Designing an antibody Fv against toxin CcdB

The target is toxin CcdB from Enterobacterales: MSQFAVYKNRDRASAKRFPYLLDVQHDFLSSLATRMVIPLGLKTTSSLAEQERLILSFKIEEHEVLLMTPQMAGVTLSQLGEQVDDLGYCRDDIVGAMDFLLFGY

The starting binder, numbered sequentially along each chain, is: VH: QVELVQSGAEVKKPGESLKISCKGSGYTSFVDFAGWVRQAPGKGLEWMGEIYIYDGSTEYSPSFQGQVTISADKSISTAYLQWSSLKASDTAMYYCARTGDSNGTFEYWGQGTLVTVSS VL: DIALTQPASVSGSPGQSITISCTGTSSDDRFMNYVSWYQQHPGKAPKLMIYEVNKRPSGVSNRFSGSKSGNTASLTISGLQAEDEADYYCSSYSTSTLLEVFGGGTKLTVL

The predicted pose of the binder on its target:
Amino acid sequence: MSQFAVYKNRDRASAKRFPYLLDVQHDFLSSLATRMVIPLGLKTTSSLAEQERLILSFKIEEHEVLLMTPQMAGVTLSQLGEQVDDLGYCRDDIVGAMDFLLFGY
Amino acid sequence: QVELVQSGAEVKKPGESLKISCKGSGYTSFVDFAGWVRQAPGKGLEWMGEIYIYDGSTEYSPSFQGQVTISADKSISTAYLQWSSLKASDTAMYYCARTGDSNGTFEYWGQGTLVTVSS
Amino acid sequence: DIALTQPASVSGSPGQSITISCTGTSSDDRFMNYVSWYQQHPGKAPKLMIYEVNKRPSGVSNRFSGSKSGNTASLTISGLQAEDEADYYCSSYSTSTLLEVFGGGTKLTVL
């Protein structure tokens, strides 16, 4: 597990809405029983629209997904499936979205 | 049109191994879970476990943990249920079920595979 | 630990409405938010009738409806017909354990 890794979502009840989970928890905190994640929802079926600074768009595998920043949550480690990508190169944009959500700028 | 086709009926002896299959076709969603459900003769449905086909991760009912192995080959959209050593009490109908458009619920069901274990 | 309890049998006459109950033992009310109902005729695979308490898949008659109150989910069949005679199973999925549970099943007889 590492910060900004993208995992498949193993929770069958939410996997259609959120096929992927973006790990945003710092690596120093990897001994916790949970990870803080931001779900990635399919752009075609998500309830949110792309929004500058807050709801970002990425391509994961062959799918366009949205960073569902307002739905950031802690999940158990068992919910994290196969790692399929890493968004570390987008770190500044992702951190900016979290800062905007939490602090307004 | 989604279809699930299971492998044919099996007649086995106690102690033999067995691997049965469930091949899916017609899927449009990449989010795809396959479950295995046992129904002993005259009894109800029992969830044995499931597999998320694209990452290979499995969950097992506590009643079946260590009793069977669930696996998949995502390249041919096929899930498997396997025993290393069958028991007479494994005699049952085995259904595979797959998720579909009904939000993570097992919407599609195979025809069943009858497994008979007798000496 | 988690179980779903159904009555062993129910009966009704053609044209009546009947209700089948499914009661969970979990202290977490959210468990019952993922209740599904399956119909099974003798020798056939189960068919999904209701999911997420009250949603019908495409092709399922609106005579079938679902509801819940607290830890009890209900399947209601209105306008009973002879072909409704079958076994009915509830099931639910735990998002915390990633496990599914089936109820024991209810035999519906149409008299």

None of these binders has been made or tested, so every structure and binding effect is a prediction.

If you try VH F33Q, what do you anticipate? Predicted binding declines, and the starting design remains the incumbent, the best so far. VH F33 lies against target R10, R12 and A15. The mutant cannot be placed confidently, but glutamine probably lacks the broad face that suits those arginines.

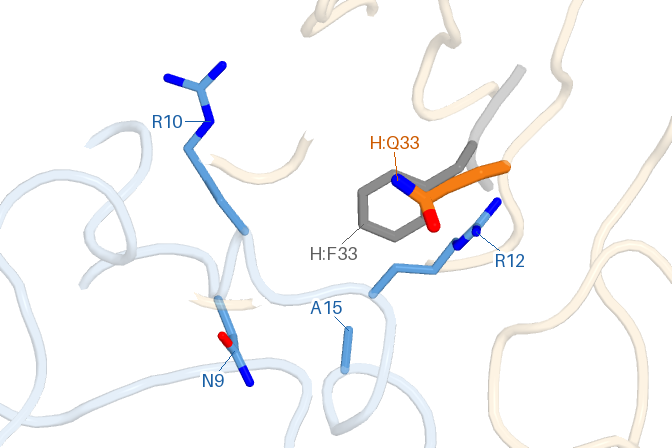
VH F33Q near target N9, R10, R12 and A15, with the old side chain gray, the new orange and the target blue. These views use one predicted model apiece and draw its polar contacts as dashes; the discussion ignores those that don't recur across predictions.

Two colleagues disagree about VH F106P: does it bind better or worse than the incumbent? Worse, the prediction says. VH F106 touches target R12. No reliable pose emerges for proline, which removes the aromatic ring and may distort CDR-H3.

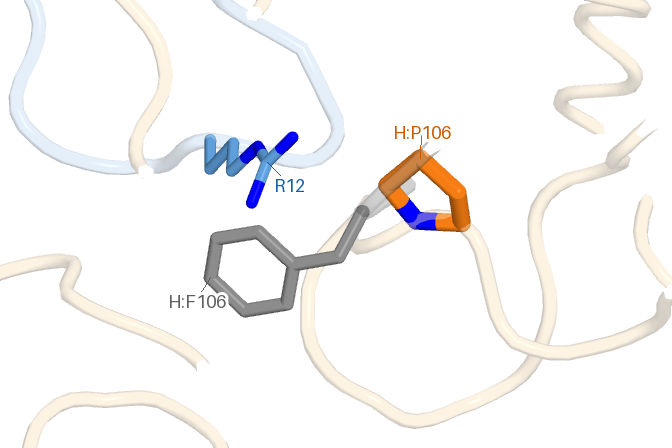
VH F106P beside target R12.

Imagine a mutant differing only by VH F30H and VH F33Y. How does its affinity compare? It is predicted to be lower. VH F30 covers target P19, Y20, L42 and H63, while VH F33 meets target R10, R12 and A15. Both rings become more polar, but the new contacts are uncertain and neither substitution can be singled out.

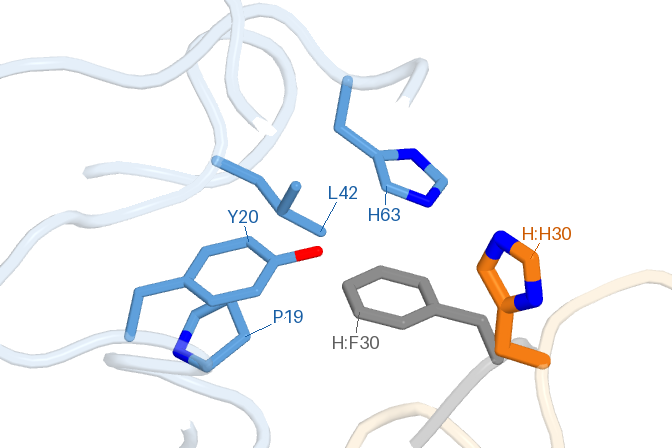
VH F30H, laid onto the earlier pose, with target P19, Y20, L42 and H63.

Are VH Y54E and VL T95Y together predicted to strengthen or weaken binding? They are predicted to weaken it. VH Y54 rests on target K8, and VL T95 on target D11. Glutamate might seem a natural partner for lysine, but two substitutions and no dependable structure leave the cause open.

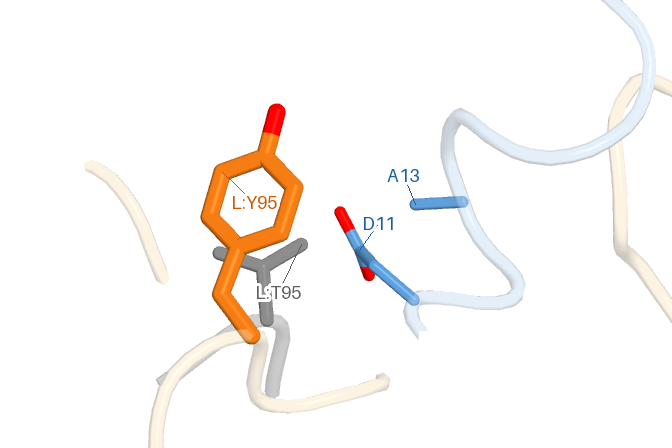
VL T95Y near target D11 and A13.

What impact does VH F30M have? Computed binding strength decreases. Methionine's placement is unresolved. Although hydrophobic, its flexible chain probably covers target P19, Y20, L42 and H63 less well than the rigid ring does.

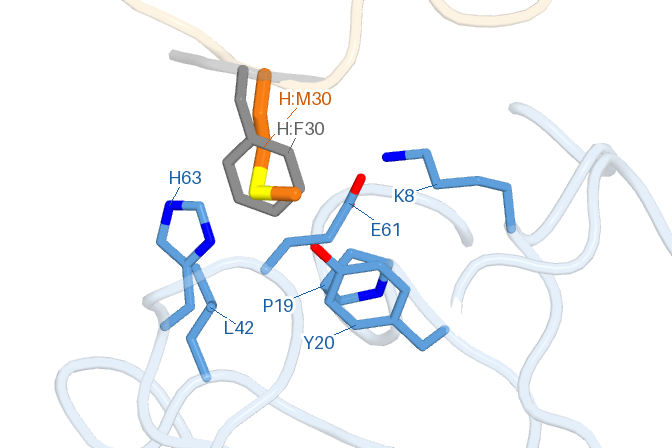
VH F30M among target K8, P19, Y20, L42, E61 and H63.

What, if anything, do you expect VH T58Y to do? It is expected to weaken binding. VH T58 hydrogen-bonds to target R10 through its backbone, which tyrosine could also do. With no trustworthy mutant pose, the contacts do not explain this result.

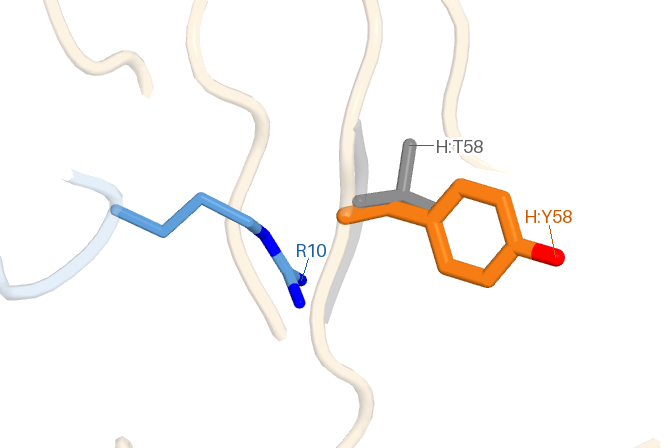
VH T58Y beside target R10.

If you try VH Y54S, what outcome do you foresee? Predicted binding improves greatly, and this mutant becomes the incumbent. Where tyrosine leans on target K8, serine hydrogen-bonds to it, suggesting that a small hydroxyl side chain fits better. VH D55 also gains contact with target K8, though it sits near the like charge of target E82. Target R10 gains VL L98 as a neighbor and loses VH Y52.

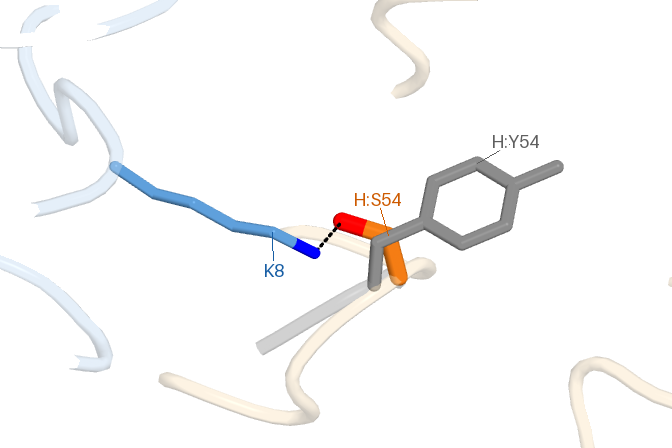
VH Y54S beside target K8.

A colleague asks whether VL Y93R binds more or less strongly than the incumbent. What is your opinion? The modelled binding is weaker. Tyrosine lies along target D11, R12 and A13 and hydrogen-bonds to the R12 backbone. Arginine gains a salt bridge with target D11 but loses that bond and brings positive charge beside target R12, apparently a poor exchange.

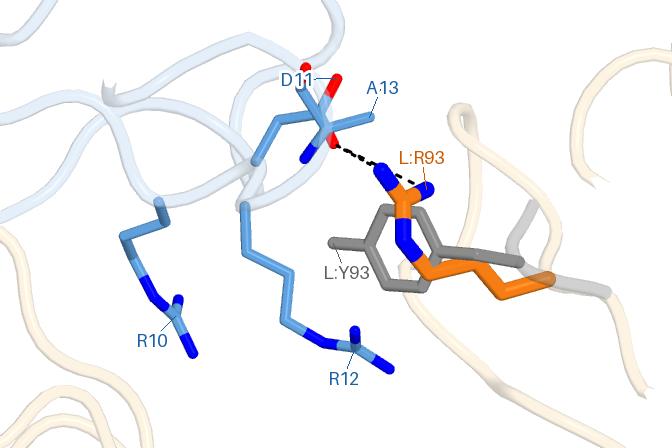
VL Y93R with target R10, D11, R12 and A13.

Suppose a mutant adds only VH D55K and VL L98E to the incumbent. How does its affinity compare? It is predicted to be far lower. VH D55 contacts target K8 and E82, and VL L98 contacts target R10, D11 and S78. Each new charge could be repelled, by target K8 and D11 respectively, but the pose is uncertain and their effects cannot be separated here.

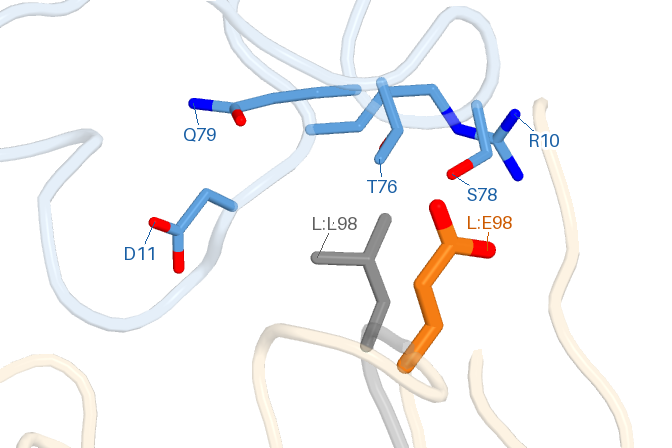
VL L98E, laid onto the earlier pose, with target R10, D11, T76, S78 and Q79.

Does VH G104I strengthen or weaken binding? It is predicted to weaken it. Isoleucine keeps glycine's backbone hydrogen bond to target R12 and adds packing against target R12 and A13. However, VH D101 loses its salt bridge with target K16, and VL L98 leaves target R10, so the bulk may disturb the surrounding fit.

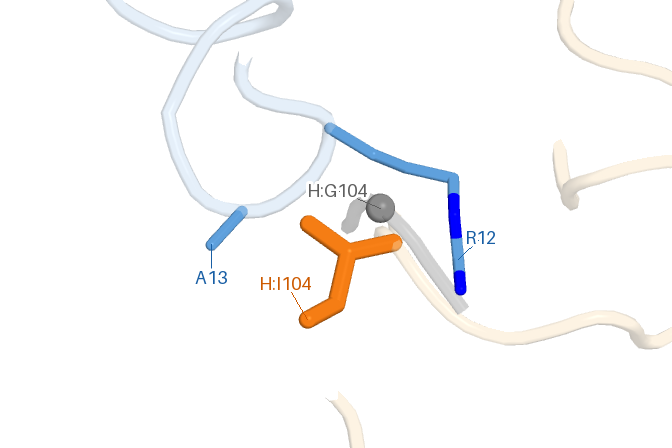
VH G104I near target R12 and A13.

Can you identify the impact of VH S57G? Predicted binding strength increases, and the substitution joins VH Y54S in the incumbent. Serine and glycine both only graze target R10, so glycine may act by letting CDR-H2 settle differently. Target R10 trades its bonds with VH T58 and VH E59 for a salt bridge with VH D55 and contact with VH Y52. The unfavorable charge pairing of VH D55 with target E82 also disappears.

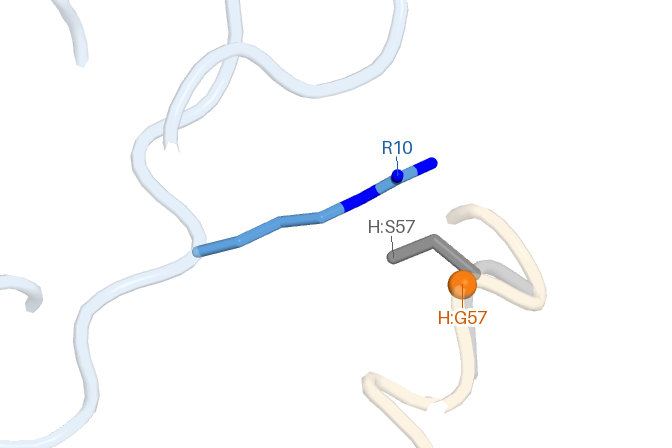
VH S57G beside target R10.

What would you expect from VL L98N? Computed binding weakens. Leucine nestles against target D11 and S78, whereas asparagine offers a hydrogen bond to S78, which seems not to repay the lost packing. VH D101 also loses a backbone hydrogen bond to target K16.

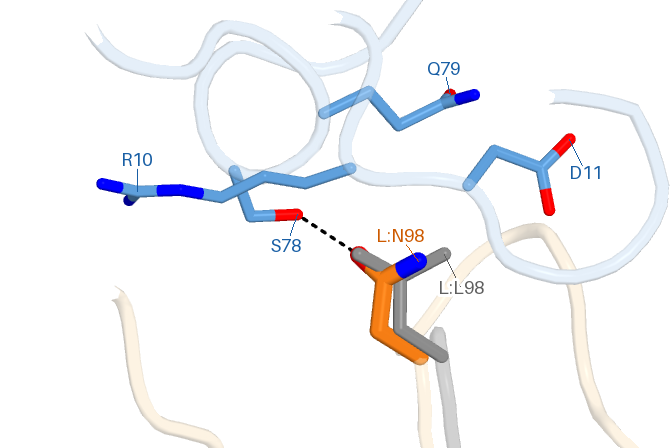
VL L98N with target R10, D11, S78 and Q79.

If you combine VL Y93K with VL E100Q, what do you anticipate? The prediction is a decline. Lysine forms a salt bridge with target D11 but gives up tyrosine's hold on target A13 and the R12 backbone. Glutamine replaces the salt bridge to target R12 with a hydrogen bond. Either loss could matter.

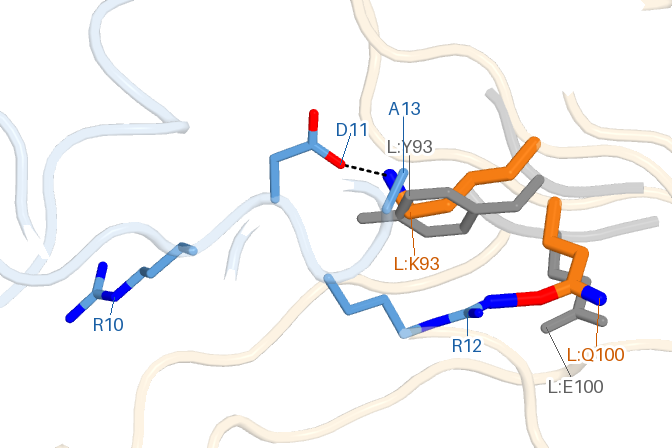
VL Y93K and VL E100Q with target R10, D11, R12 and A13.

Your colleague wonders how VH D55K alone compares with the incumbent. What do you say? It is predicted to bind far more poorly. Aspartate forms a salt bridge with target R10 and a hydrogen bond to the backbone of target E82. Lysine instead touches target S47 in a shifted pose, and VH S54 loses its bond to target K8. Repulsion from target K8 and R10 is a plausible cause, consistent with the earlier double mutant containing VH D55K.

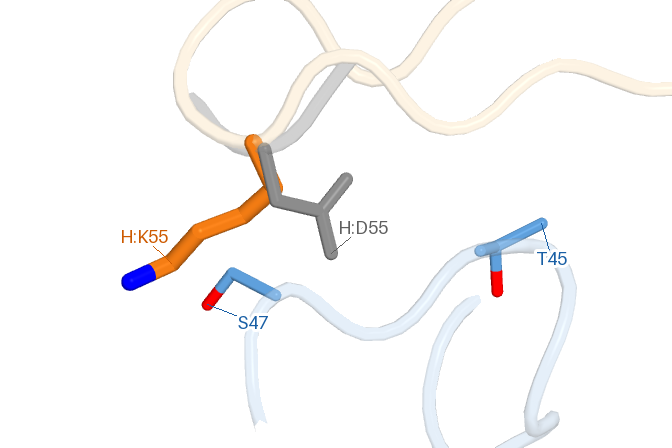
VH D55K near target T45 and S47, with the old binder laid onto the new pose.

Picture the incumbent with only VH D101E and VH S102E added. How does its affinity compare? It is predicted to be higher, and both substitutions are kept. VH D101 holds target K16 through a salt bridge and a backbone hydrogen bond, while VH S102 has no lasting contact. Both glutamates merely brush that lysine, which now hydrogen-bonds to VH Y27 and rests against VH S29 and VH V31. This rearrangement may explain the gain, but neither substitution earns the credit alone.

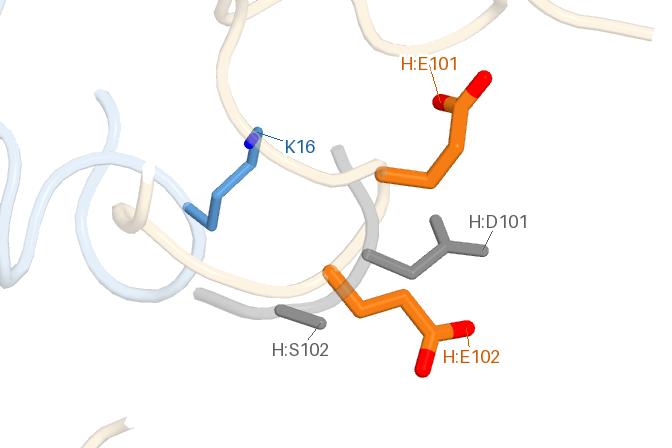
VH D101E and VH S102E near target K16.

The best design carries VH Y54S, S57G, D101E and S102E, and is predicted to bind far better than the start: VH: QVELVQSGAEVKKPGESLKISCKGSGYTSFVDFAGWVRQAPGKGLEWMGEIYISDGGTEYSPSFQGQVTISADKSISTAYLQWSSLKASDTAMYYCARTGEENGTFEYWGQGTLVTVSS VL: DIALTQPASVSGSPGQSITISCTGTSSDDRFMNYVSWYQQHPGKAPKLMIYEVNKRPSGVSNRFSGSKSGNTASLTISGLQAEDEADYYCSSYSTSTLLEVFGGGTKLTVL

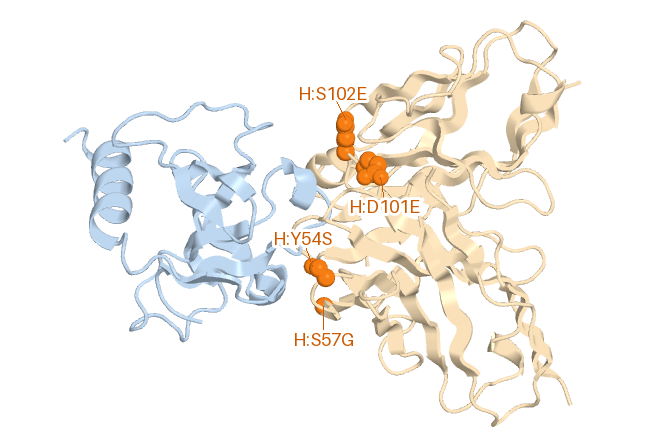
The final complex, with the target pale blue, the binder pale orange and the side chains that differ from the start as orange spheres.

The predictions favor a binder that surrounds the target's basic residues with aromatic rings, acids and hydrogen-bond partners. Target R12 is best served by rings at VH F33, VH F106 and VL Y93, with acids at VH E50 and VL E100. Target K8 and R10 favor small, polar VH S54 and acidic VH D55, alongside VH Y52 and flexible VH G57. Target K16 suits hydrogen bonds from VH Y27 and CDR-H3, with the glutamate pair nearby. Hydrophobic packing is favored at VH F30 and VL L98.

The predictions argue most strongly against positive charge at VH 55. They also disfavor it at VL 93, along with added bulk at VH 58 or VH 104 and loss of the phenylalanine rings at VH 30, 33 and 106.